The target is a nuclear transport factor 2 family protein from Bacteroidota.

Target sequence: MKPIIYSLFFALTLFVTAQNSSDKALIEETLNNYIDGFYKGDSLKLKAALKPRLYKFGYWKNKNTNAYEYSSQMTFDEAMAYANRVLKNNNQKGDEIIRKVEVLDSGNHIAAGKITAWWGIDFVLLSKEDGKWMIEQVIWEGPLEKSHVDK

Starting minibinder sequence: MLNISPANRAHLIEKLENLRSFLRSLDPDEMVADSPQLPFFSVAITSSRDHMGADADAFADLLDEYGSDLLDDGGTAEEMLAIVEEVLRRLRQ

All structures and binding effects here are computed predictions, and experiments might show something different.

## Candidate 1: Phe41→Thr

Is the Phe41→Thr variant predicted to bind worse than the starting design, our first template?

Result: Yes, worse. In the binder's second helix, Phe41 rests against the target's Trp60 and Ser71. Small, polar threonine keeps neither contact, and its binder neighbours Gln37 and Phe40 lose some packing too, so the ring probably helps seat this whole stretch.

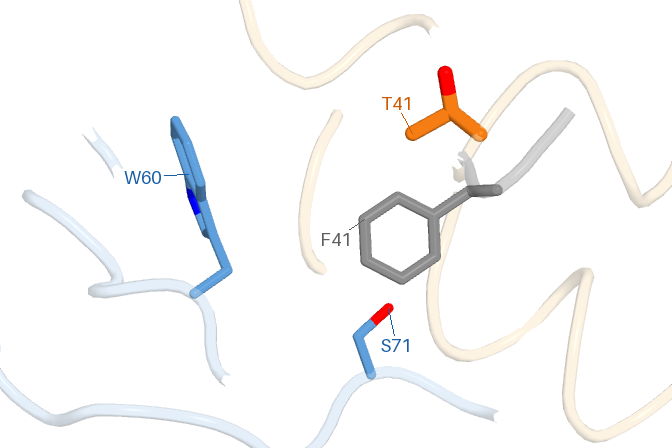
Phe41→Thr beside target Trp60 and Ser71, with the old side chain gray, the new one orange and target residues blue. Each close-up shows one of several predicted models, with close polar atoms joined by dashes; the discussion ignores those that don't recur across predictions.

## Candidate 2: Pro39→Ser

True or false: the Pro39→Ser variant is expected to bind less tightly than the template.

Result: True, far less tightly. Pro39, early in the second helix, lies against target Tyr82. With serine, no reliable bound arrangement emerges. Proline's rigid, nonpolar ring may supply both local shape and a surface suited to tyrosine.

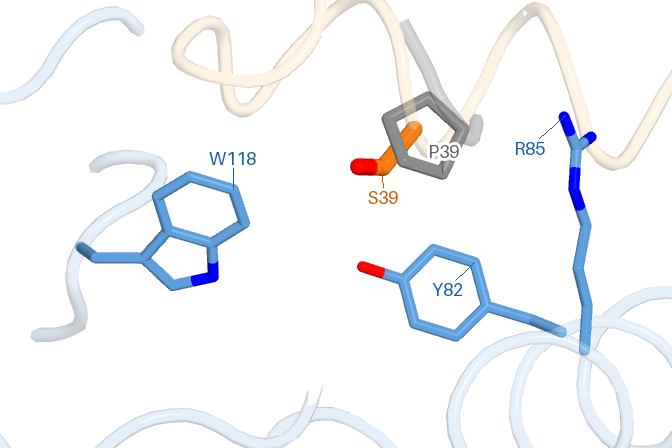
Pro39→Ser with target Tyr82, Arg85 and Trp118.

## Candidate 3: Gln37→Glu

Is Gln37→Glu tolerated without loss of predicted affinity?

Result: No, the loss is large. Gln37 opens the second helix, hydrogen-bonding to the target's Trp119 backbone and touching its Trp140 and Pro143. Glutamate meets target Trp60 instead, and binder Phe40 changes partners. A likely cause is that glutamate cannot donate a hydrogen bond as glutamine's amide does.

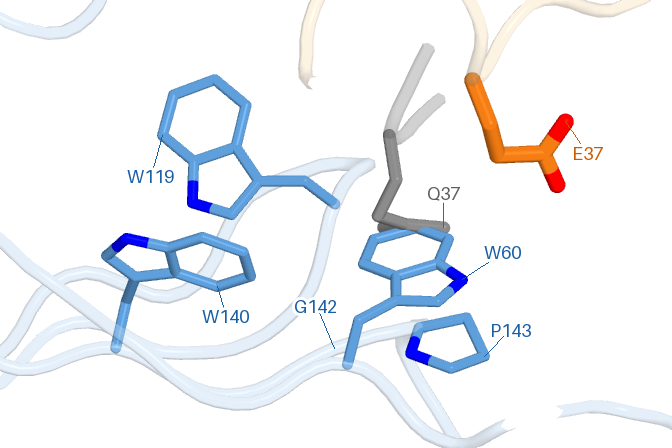
Gln37→Glu with target Trp60, Trp119, Trp140 and Pro143.

## Candidate 4: Ser25→Thr and Val43→Tyr

Is modelled complex formation favoured or disfavoured by Ser25→Thr with Val43→Tyr?

Result: Disfavoured. In the first helix, Thr25 keeps serine's contacts with target Trp60 and Asn62 and adds Lys63. In the second, Tyr43 retains target Tyr82 and Arg85 but loses Ala81. Tyrosine may be too bulky here, though neither mutation is tested alone.

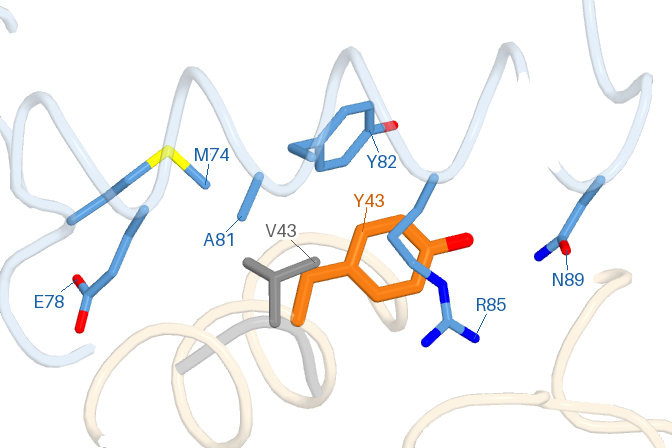
Val43→Tyr with target Ala81, Tyr82 and Arg85.

## Candidate 5: Phe41→Val

What does Phe41→Val do to predicted affinity?

Result: It lowers it. Valine still reaches target Trp60 but not Ser71, and binder Ser42 and Leu71 lose their hydrogen bonds to target Arg85. Taken with threonine, this suggests that a small branched side chain, polar or not, replaces the ring poorly.

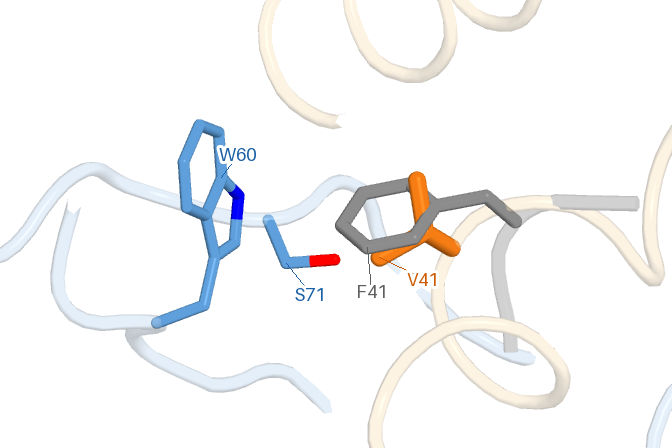
Phe41→Val with target Trp60 and Ser71.

## Candidate 6: Ser42→Ala

Is the Ser42→Ala variant computed to be worse at binding than the template?

Result: No, it is better, and it becomes the template. Ser42, in the second helix, hydrogen-bonds to target Arg85, which alanine only grazes. The backbone of binder Leu71 gains a bond to target Asn89, while binder Gln37 and Phe40 shed some packing. Alanine's strong preference for helices may outweigh these losses.

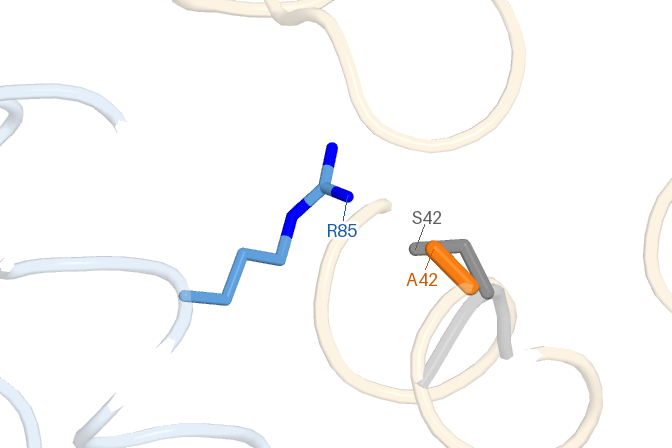
Ser42→Ala with target Arg85.

## Candidate 7: Asn18→Asp and Phe41→Ile

True or false: with Asn18→Asp and Phe41→Ile, predicted binding is less tight than the template's.

Result: True, by a wide margin. In the template, first-helix Asn18 brushes target Ser72 and Phe41 leans on target Trp60. The variant cannot be placed on the target with confidence. Losing the ring fits the earlier results at position 41, but the new charge could also contribute.

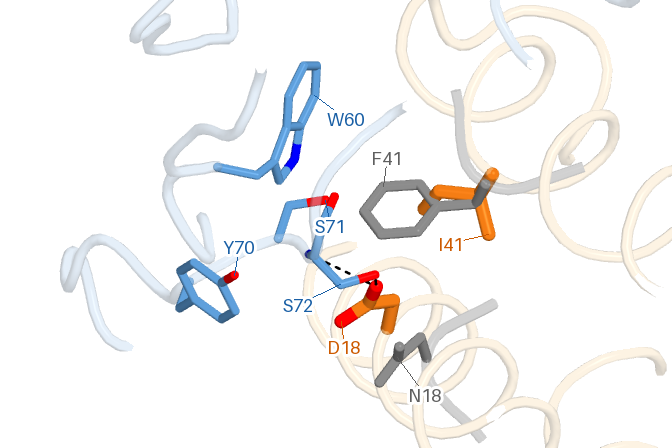
Asn18→Asp and Phe41→Ile with target Trp60, Tyr70, Ser71 and Ser72.

## Candidate 8: Phe40→Trp and Asp73→Gln

Are Phe40→Trp and Asp73→Gln tolerated together without loss of computed affinity?

Result: No, much is lost. Second-helix Phe40 nestles among target Ser71, Met74 and Trp140. Asp73, in a binder loop, forms a salt bridge with target Arg85 and hydrogen bonds with Asn89 and Asn91. The variant yields no dependable complex, perhaps because tryptophan crowds the site, glutamine lacks the charge, or both.

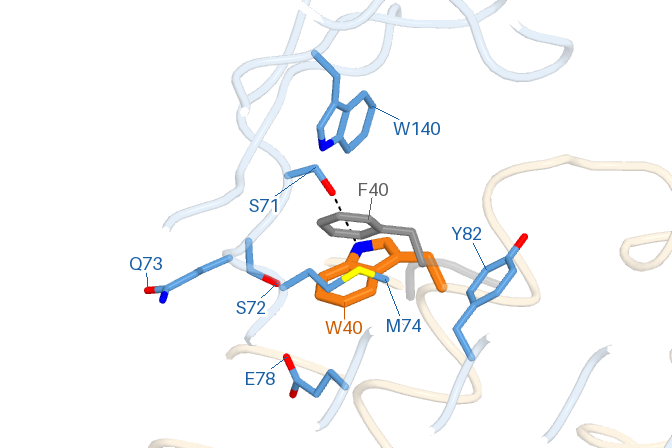
Phe40→Trp with target Ser71, Met74, Tyr82 and Trp140.

## Candidate 9: Leu71→Asp and Asp73→Lys

Do Leu71→Asp and Asp73→Lys favour or disfavour the predicted complex?

Result: They strongly disfavour it. At loop position 71, aspartate gains a salt bridge to target Lys88 and keeps the backbone bond to Asn89, but drops the one to Arg85. Lys73 merely rests on target Asn89, without the old salt bridge and hydrogen bonds. Reversing the charge near target Arg85 is a plausible cost, although the pair obscures the cause.

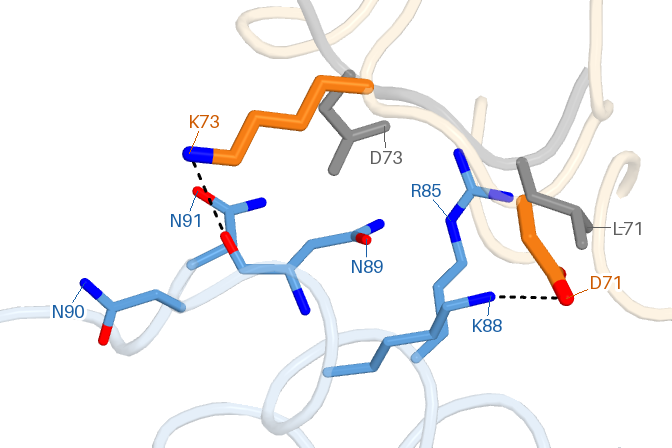
Leu71→Asp and Asp73→Lys with target Arg85, Lys88, Asn89 and Asn91.

## Candidate 10: Pro36→Leu and Pro39→Ile

What do Pro36→Leu and Pro39→Ile do to expected affinity?

Result: They lower it. In the loop before the second helix, Leu36 keeps proline's contacts with target Trp118 and Trp119 and adds Trp60 and Tyr82. Ile39 still meets target Tyr82. However, binder Phe22 and Ser25 leave target Trp60, and binder Arg24 loses its backbone bond to target Asn64. The larger side chains may displace the first helix.

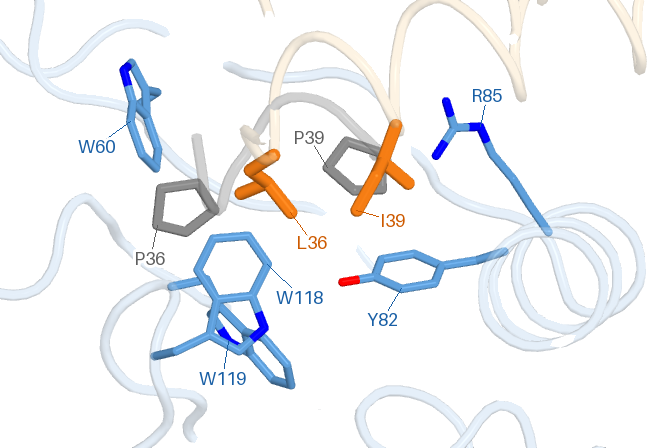
Pro36→Leu and Pro39→Ile with target Trp60, Tyr82, Trp118 and Trp119.

## Candidate 11: His51→Leu

Is the His51→Leu variant predicted to bind worse than the template?

Result: Yes, far worse. His51, in the second helix, only skims target Asp77, and leucine finds no lasting partner. The first helix gains polar contacts, while binder Leu71 and Asp73 lose bonds to target Asn89 and Asn91, respectively. These shifts do not readily explain so large a drop.

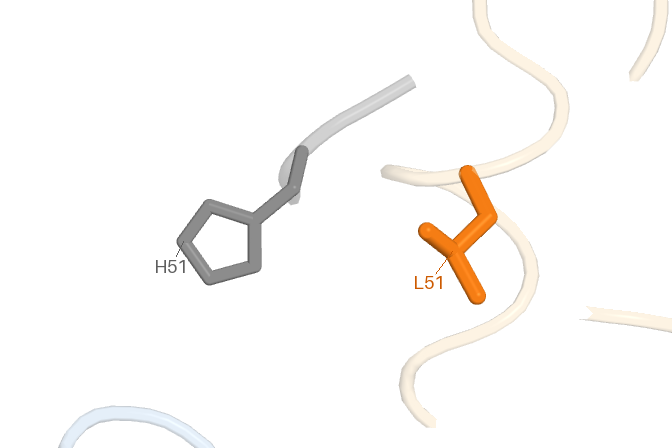
His51→Leu, with the old binder laid onto the new pose.

## Candidate 12: Ser47→Phe

True or false: the Ser47→Phe variant is modelled as binding less tightly than the template.

Result: True, much less tightly. Second-helix Ser47 lightly touches target Asp77, Glu78 and Ala81. Phenylalanine presses against them, and binder Val43 loses contact with that glutamate. A large nonpolar ring probably suits these acidic groups poorly because it screens them from water.

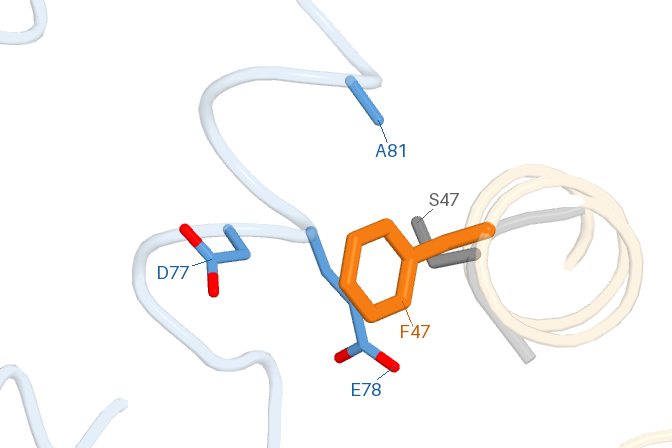
Ser47→Phe with target Asp77, Glu78 and Ala81.

## Candidate 13: His11→Arg and Leu71→Tyr

Are His11→Arg and Leu71→Tyr tolerated without loss of predicted affinity?

Result: Yes, it even improves, and both join Ala42 in the template. Position 11, in the first helix, has no persistent target contact before or after. Tyr71 keeps the backbone bond to target Asn89 but not to Arg85. Elsewhere, binder Lys15 gains a salt bridge to target Glu78, Ala33 a backbone bond to target Asn91, and Phe41 contact with target Ser71, though binder Asp73 loses hydrogen bonds. The benefit may be indirect and cannot be assigned to either mutation.

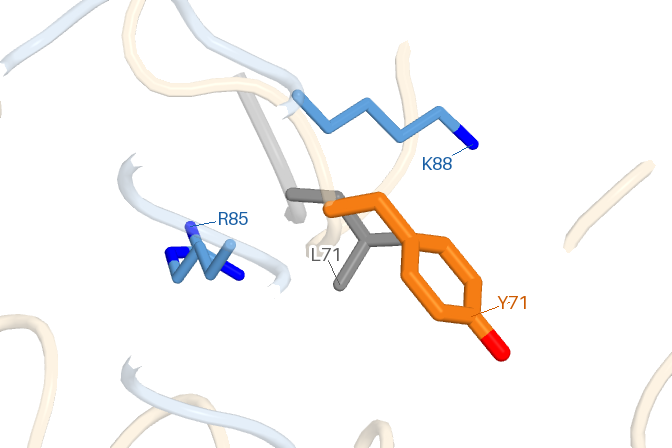
Leu71→Tyr with target Arg85 and Lys88.

## Candidate 14: Pro39→Gly and His51→Arg

Is computed complex formation favoured or disfavoured by Pro39→Gly with His51→Arg?

Result: Heavily disfavoured. Glycine scarcely reaches proline's partner, target Tyr82, and Arg51 loses histidine's faint contact with target Asp77. Glycine's flexibility may loosen the helix, but both positions have already proved sensitive alone.

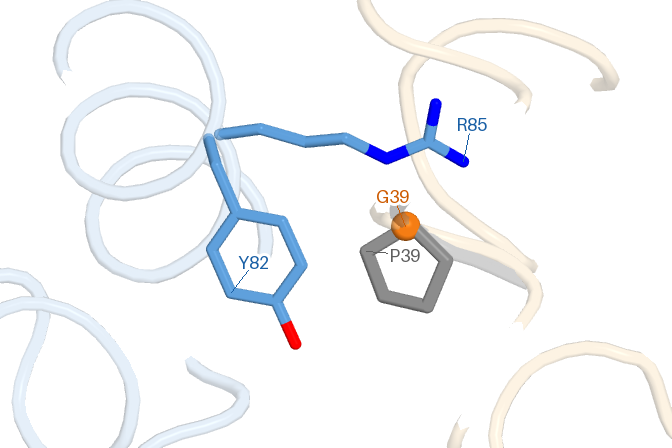
Pro39→Gly with target Tyr82 and Arg85.

## Candidate 15: Pro6→Asp

What does Pro6→Asp do to predicted affinity?

Result: It leaves it about unchanged, and the template keeps proline. Neither residue engages the target steadily from this spot early in the first helix. Binder Ala33 loses its bond to target Asn91, apparently at little cost.

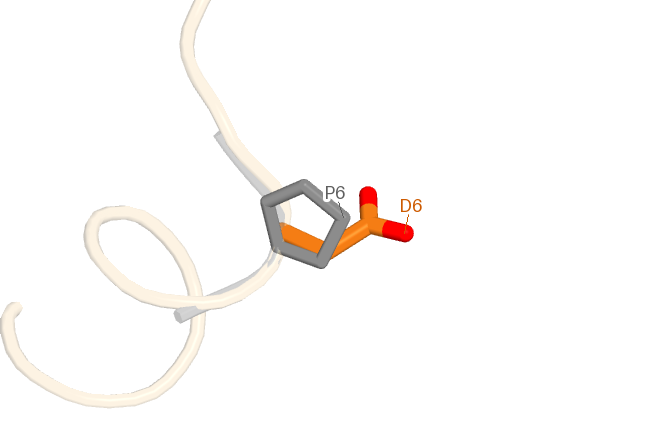
Pro6→Asp in close-up, with no target residue near enough to draw.

## What the predictions favour

The best design carries His11→Arg, Ser42→Ala and Leu71→Tyr, and is predicted to bind far better than the start, with a confidently modelled interface.

Final sequence: MLNISPANRARLIEKLENLRSFLRSLDPDEMVADSPQLPFFAVAITSSRDHMGADADAFADLLDEYGSDLYDDGGTAEEMLAIVEEVLRRLRQ

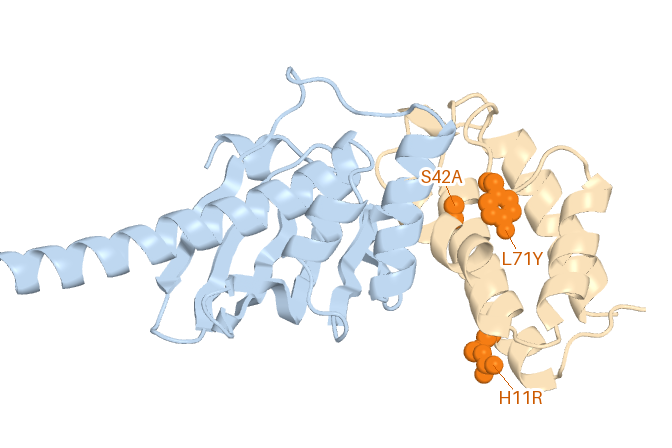
The final complex, with the target pale blue, the binder pale orange and the side chains from His11→Arg, Ser42→Ala and Leu71→Tyr as orange spheres.

The predictions favour a closely fitted core against the target's aromatic residues. Single mutations support an amide at binder position 37 for the target's Trp119 backbone, proline at 39 for its Tyr82, and an aromatic ring at 41 for its Trp60 and Ser71. They also support alanine at 42 and keeping Ser47 and His51.

Paired mutations suggest, less firmly, keeping the binder's nonpolar Pro36, Phe40 and Val43, retaining an acid at 73 for target Arg85, and adopting Arg11 and Tyr71 together. The predictions argue against shrinking position 41, placing an acid at 37, or adding bulk at 47 beside the target's acidic patch, even when that adds contact.